# Mutating a helical minibinder against a Streptomyces acyl carrier protein

The starting design is a 78-residue minibinder that lays two helices against an acyl carrier protein from Streptomyces. Structures and outcomes alike come from computation, with nothing measured by experiment.

Target sequence: MTDVTYEAVMRQVVDALADDMKIPREKIVADSHVFNDLGMDSVDLLSVVTLLEDRFDVTILDEETQHMFIVKDIVEIIHNRLARS

Starting binder: MSKEERRRIALARLRKPQPAIDAKYGRGFEREAAEIEARYGAGSPQAKAEIEEAYRRHFVEAFKVLRRLFYEELRELQ

Co-folded model of the target and the binder:
């Protein structure tokens, strides 16, 4: 079993935002708001959610999506799901 | 067709206007927000808190439909 650290999940989330959404990496910090700070819309967030679900082989619950507007909260949801798997 | 390519195509298709989502969840939120402001006063702390909660509820429902549509598009591209 491979330990997945918070920092490793953060790197993957930042990669998804930078590479998939073409957001400059310097704008992507833990407190960044995906809509207000990074200029994403709901389809952009869906793109990131689906990529992370596939990459980590996890399922993000519908009710969790209301808590995925801040980068660090996205990381926490993914990390917590991997810890409980 | 690769899995990544199918995902990109499905997402591109969802960027077309979604009138049913806009009418049901967009207008629903706007109506509820106006009712909250009428009740508590526009800009009051109570109104702001309740509008944020209403936004989150409407977002979850709209996003749930958007996710369902995404997987329907993926299935059609198999």
């Amino acid at each position: 079993m491979t330990d997945v650290t918070y920092e490793a999940v953060m790197r993957q989330v930042v990669d998804a935002l930078a590479d998939d959404m073409k957001i400059p990496r310097e704008k992507i910090v833990a407190d960044s708001h995906v809509f207000n700070d990074l200029g994403m819309d709901s389809v952009d967030l869906l793109s990131v959610v689906t990529l992370l679900e596939d990459r980590f082989d996890v399922t993000i619950l519908d009710e969790e999506t209301q808590h995925m507007f801040i980068v660090k909260d996205i990381v926490e949801i993914i990390h917590n799901r991997l810890a409980r798997s | 067709m690769s899995k990544e390519e199918r995902r990109r195509i499905a997402l591109a298709r969802l960027r077309k206007p979604q009138p049913a989502i806009d009418a049901k969840y967009g207008r629903g939120f706007e109506r509820e927000a106006a009712e909250i402001e009428a009740r508590y006063g526009a800009g009051s702390p109570q109104a702001k808190a309740e509008i944020e909660e209403a936004y989150r509820r409407h977002f979850v429902e709209a996003f749930k439909v958007l996710r369902r549509l995404f997987y329907e598009e993926l299935r059609e591209l198999q």

Binder helix 1 supplies salt bridges: Lys3 to target Asp54, Arg7 to target Asp20, and Arg15 to target Asp41 and Asp44. On helix 2, Phe59, Phe63, Leu66 and Phe70 cover a largely nonpolar surface that includes target Phe35, Leu45, Leu46 and Phe69. Binder Arg67 pairs with target Glu53 and Asp62.

## 1. Glu35 to Arg, His58 to Asn, Tyr71 to Arg, Glu72 to Gln

With these four mutations, computed binding goes up, and the mutant becomes the working design. Of the old residues, only Tyr71 engages the target, through a hydrogen bond to target Glu53. None of the replacements makes a lasting contact, so the gain is unexplained and cannot be assigned to one mutation.

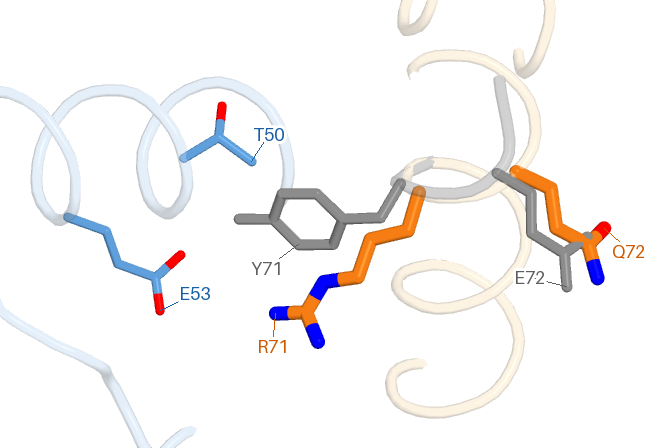
Tyr71 to Arg and Glu72 to Gln, with old side chains gray, new ones orange, and target Thr50 and Glu53 blue. These views use one predicted model apiece and draw its polar contacts as dashes; the text counts only contacts that most of the models share.

## 2. Lys64 to Gln

Changing Lys64 to Gln is predicted to diminish binding sharply, so lysine stays. Both side chains rest against target Asp62, but glutamine has no positive charge to complement that acid, which may account for the drop. Elsewhere, binder Tyr55 leaves target Phe69, and binder Arg56 loses its hydrogen bond to the backbone of target Gln66.

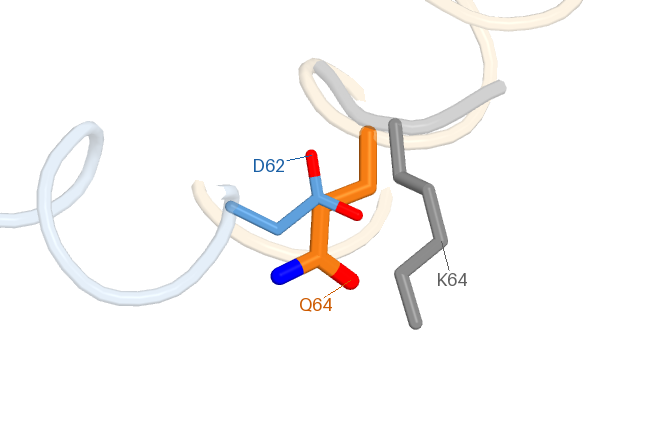
Lys64 to Gln beside target Asp62.

## 3. Leu14 to Pro, Arg56 to Lys, Phe63 to Pro, Lys64 to Phe

This mutant is far less likely to bind, by the model, and is discarded. It cannot be placed reliably on the target, so its contacts are unknown. Prolines plausibly disrupt both helices, and one replaces the ring that covers target Leu45, Leu46, Val49 and Thr65. The charge at binder position 64 also disappears.

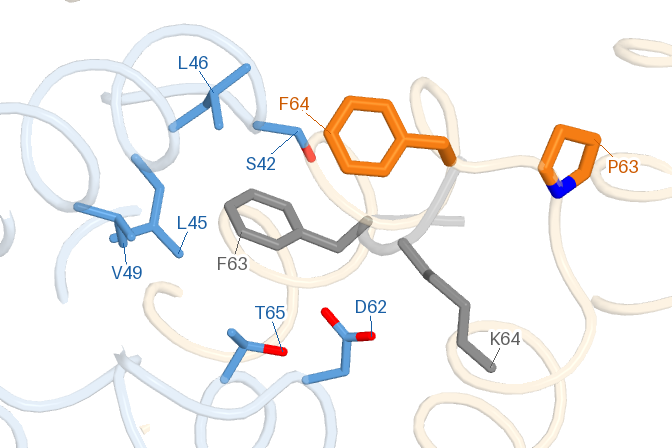
Phe63 to Pro and Lys64 to Phe, overlaid on the earlier pose near target Leu45, Leu46 and Asp62.

## 4. Gly28 to Gln

The Gly28 to Gln mutation is predicted to boost binding and joins the working design. Neither residue holds a contact with the target, yet binder Leu14 now meets target Val43, and binder Gln18 hydrogen-bonds to target Asp41 and Ser42. Glutamine favors a helix more than glycine does, so it may steady helix 1 and help position these side chains.

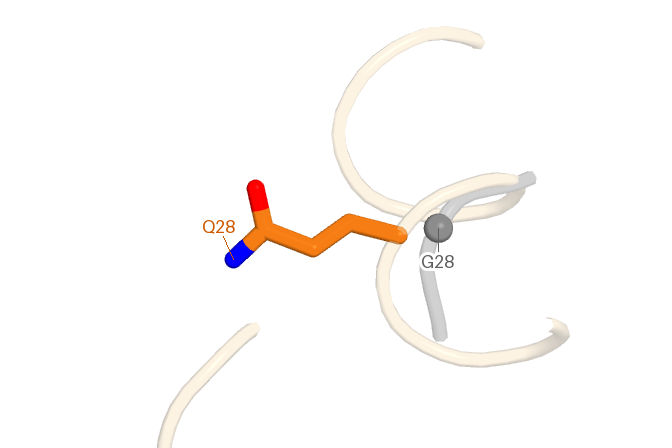
Gly28 to Gln, with no target residue near enough to draw.

## 5. Tyr55 to Leu

Computed binding holds about level when Tyr55 becomes Leu, and the working design keeps tyrosine. Leucine gives up the ring's contact with target Phe69, while binder Phe63 parts from target Leu45. Both contacts appear dispensable here.

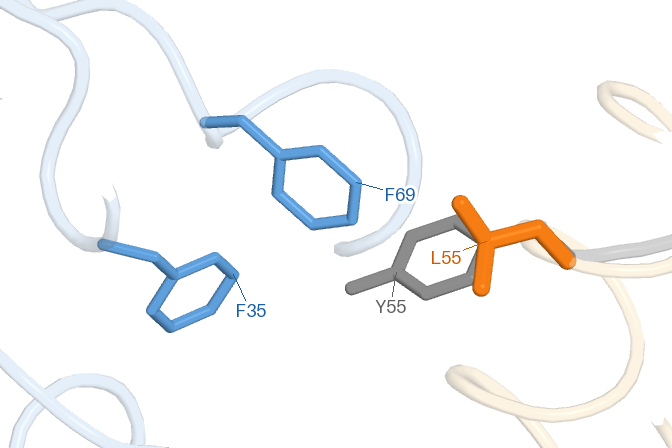
Tyr55 to Leu near target Phe35 and Phe69.

## 6. Arg6 to Lys

Mutating Arg6 to Lys makes little difference to predicted binding and is not carried forward. The exchange preserves the positive charge, and neither side chain consistently reaches the target.

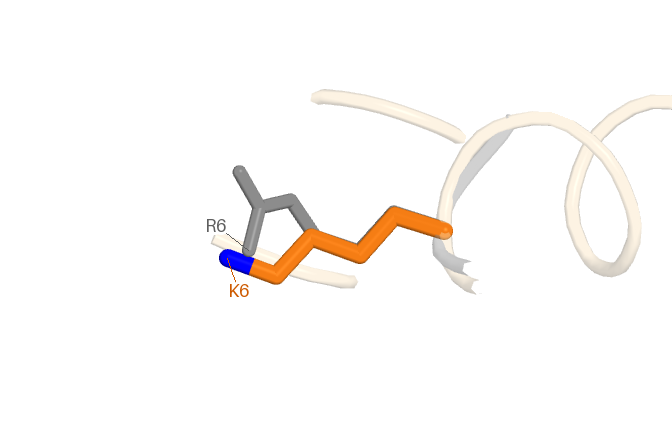
Arg6 to Lys, with no target residue in drawing range.

## 7. Lys3 to Gly, Phe63 to Tyr, Leu66 to Glu, Phe70 to Ile

Together these mutations send computed binding steeply down, and the working design stands. No dependable pose emerges, leaving only the old contacts as clues. Glycine cannot keep the salt bridge to target Asp54, glutamate puts a charge where leucine meets target Val43, and isoleucine removes the ring over target Leu46 and Thr50. Their effects cannot be separated here.

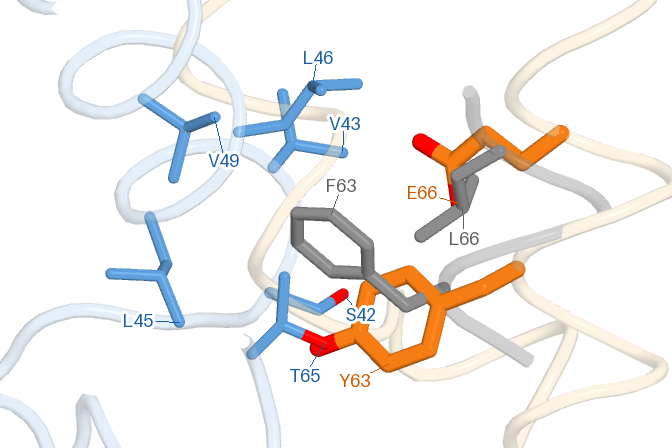
Phe63 to Tyr and Leu66 to Glu, overlaid on the earlier pose near target Val43, Leu45 and Leu46.

## 8. Arg8 to Val, Leu66 to Ile, Arg67 to Gln, Phe70 to Leu

The model finds this combination much less likely to bind, and it is set aside. Val8 loses the salt bridge to target Asp20. Gln67 hydrogen-bonds to target Gln66 and the backbone of target Asp62, but forfeits arginine's salt bridges to target Glu53 and Asp62. The pose shifts, with Ile66 moving from target Val43 to Ser42 and Leu70 no longer reaching target Thr50. Lost charge pairing is a plausible cause, though no mutation is isolated.

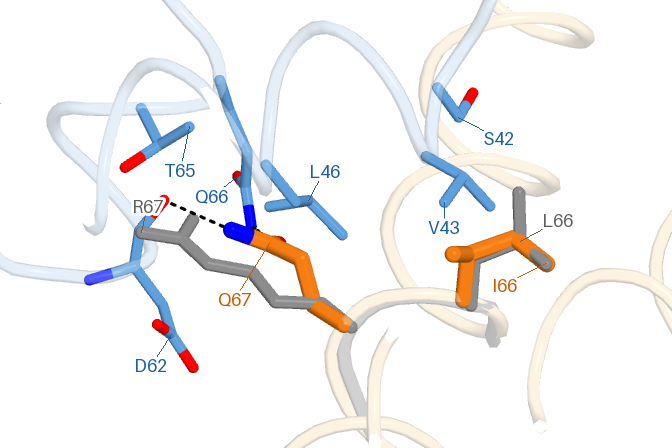
Arg67 to Gln and Leu66 to Ile near target Ser42, Leu46, Asp62 and Gln66, with the old binder overlaid on the new pose.

## 9. Ala49 to Arg

With Ala49 changed to Arg, predicted binding is essentially the same, so alanine remains. Neither residue has a stable target contact, and extra positive charge at this spot brings no evident benefit.

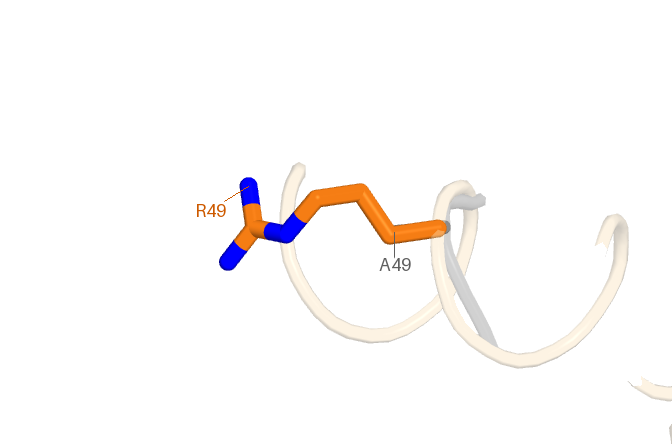
Ala49 to Arg, with no target residue close enough to show.

## 10. Lys64 to Arg

The Lys64 to Arg mutant is about as likely to bind, by the model, and is not adopted. Arginine stays against target Asp62 and adds a salt bridge to it, while binder Leu14 loses target Val43. Read alongside mutant 2, this suggests that position 64 needs a positive charge and that either basic residue can supply it.

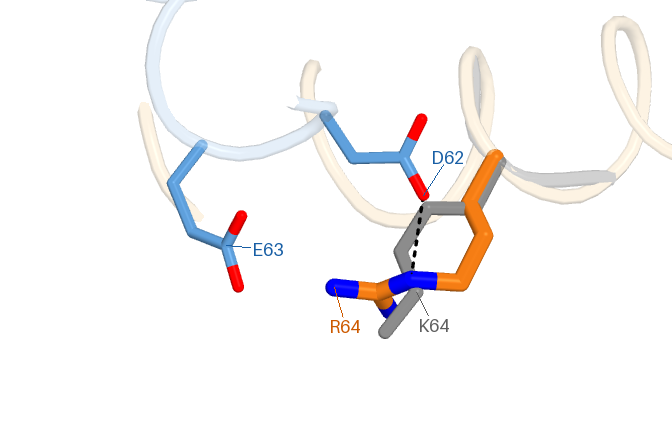
Lys64 to Arg beside target Asp62 and Glu63.

## 11. Gln18 to Asp

Computed binding goes down when Gln18 becomes Asp, and glutamine is retained. Aspartate still touches target Val43, but it loses the hydrogen bonds to target Asp41 and Ser42 and brings a negative charge close to that aspartate. Repulsion probably contributes. Binder Arg7 also switches from target Asp20 to Asp54 and releases target Ser47.

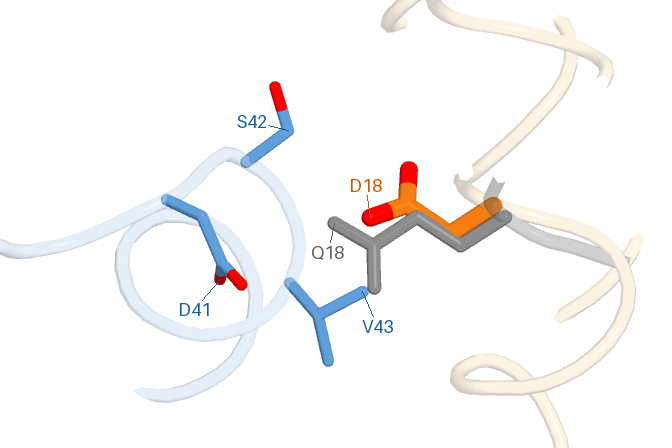
Gln18 to Asp beside target Asp41, Ser42 and Val43.

## 12. Arg7 to His

Changing Arg7 to His leaves computed binding roughly where it is, and the working design is unchanged. Arginine forms a salt bridge to target Asp20, hydrogen-bonds to target Ser47 and Thr50, and lies against target Leu51, whereas histidine only grazes the threonine. The contacts do not explain why losing so much costs so little.

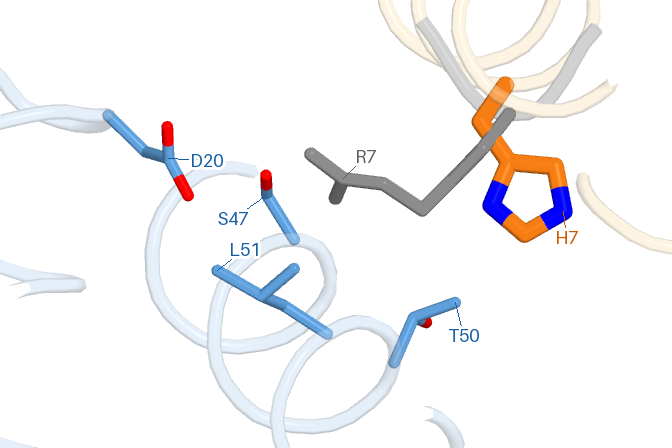
Arg7 to His near target Asp20, Ser47, Thr50 and Leu51.

## 13. Gln18 to Leu

The Gln18 to Leu mutation is predicted neither to boost nor to diminish binding, and is not kept. Leucine preserves the contact with target Val43 without hydrogen-bonding to target Asp41 or Ser42. Since those bonds can be spared, the penalty for aspartate in mutant 11 more likely reflects its charge.

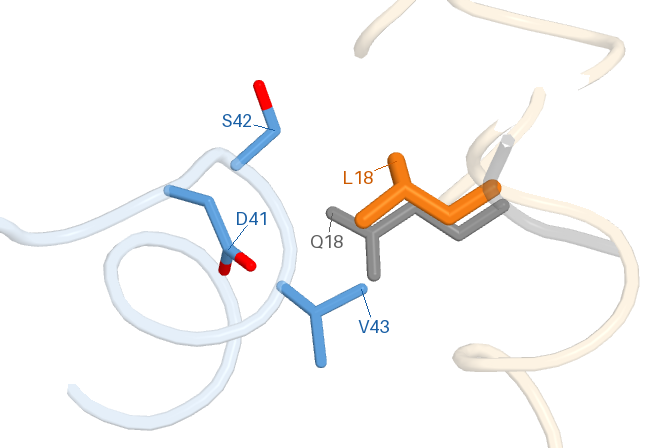
Gln18 to Leu beside target Asp41, Ser42 and Val43.

## 14. Phe63 to Tyr

Predicted binding scarcely moves when Phe63 becomes Tyr, so phenylalanine stays. The new ring still covers target Leu46 and Thr65, trading target Leu45 for Asp62. This mutation alone is therefore not enough to explain the large drop in mutant 7.

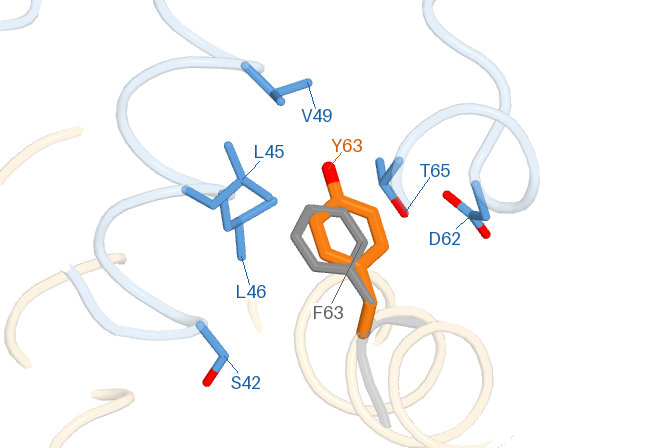
Phe63 to Tyr among target Leu45, Leu46, Asp62 and Thr65.

## 15. Asp22 to Glu, Glu30 to Leu, Arg39 to Lys, Lys64 to Arg

These four mutations leave computed binding about the same, and none is carried forward. Glu22 keeps aspartate's hydrogen bond to target Ser42, and Arg64 again forms a salt bridge to target Asp62. Binder positions 30 and 39 have no persistent target contact before or after, so the interface chemistry is largely preserved.

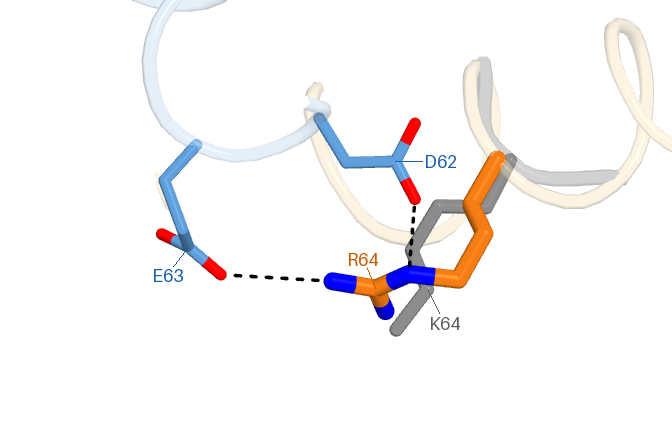
Lys64 to Arg in this mutant, with target Asp62 and Glu63.

## 16. Arg8 to His, Leu11 to Phe, Arg56 to Ile, Phe70 to Trp

This set is predicted to diminish binding greatly and is dropped. His8 loses the salt bridge to target Asp20, and Ile56 loses the hydrogen bond to the backbone of target Gln66. Phe11 extends onto target Thr50, while Trp70 keeps that threonine but leaves target Leu46. Removing two arginines and crowding in larger side chains could both contribute.

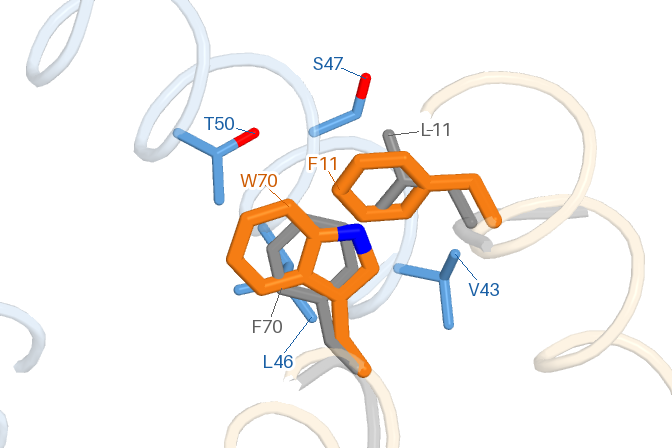
Leu11 to Phe and Phe70 to Trp near target Val43, Leu46, Ser47 and Thr50.

## What the target wants from a binder

The best design is mutant 4, which combines Gly28 to Gln with the four mutations of mutant 1. Its interface is confidently modelled, and its computed binding is far above that of the start, although none of the new side chains steadily contacts the target.

Final binder: MSKEERRRIALARLRKPQPAIDAKYGRQFEREAARIEARYGAGSPQAKAEIEEAYRRNFVEAFKVLRRLFRQELRELQ

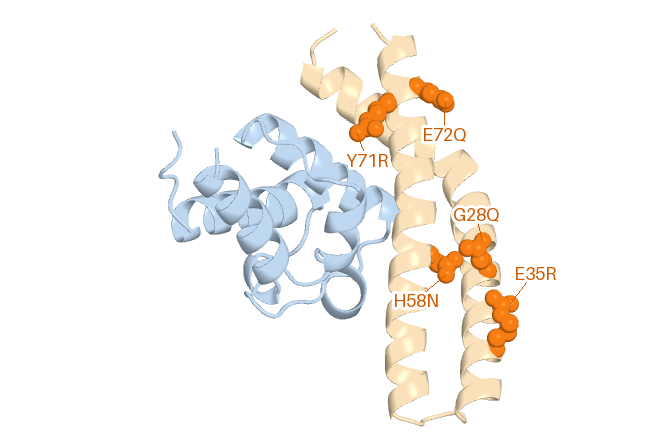
The final complex, with the target pale blue, the binder pale orange, and side chains that differ from the start as orange spheres.

The predictions favor a nonpolar center bordered by positive charge. Binder Leu11, Leu14, Phe59, Phe63, Leu66 and Phe70 cover the surface around target Val43, Leu45 and Leu46, with tyrosine also accepted at position 63. Around them, binder Lys3, Arg7, Arg8, Arg15 and Arg67 pair with target acids, though position 7 tolerates histidine.

Single mutations give the clearest guidance: the model prefers lysine or arginine at binder position 64, glutamine or leucine at 18, and glutamine over glycine at 28. It disfavors a neutral glutamine at 64 and an acid facing target Asp41. Less directly, the combined mutants argue against prolines in the helices, charge or reshaping in the nonpolar center, and removal of binder Arg8 or Arg67.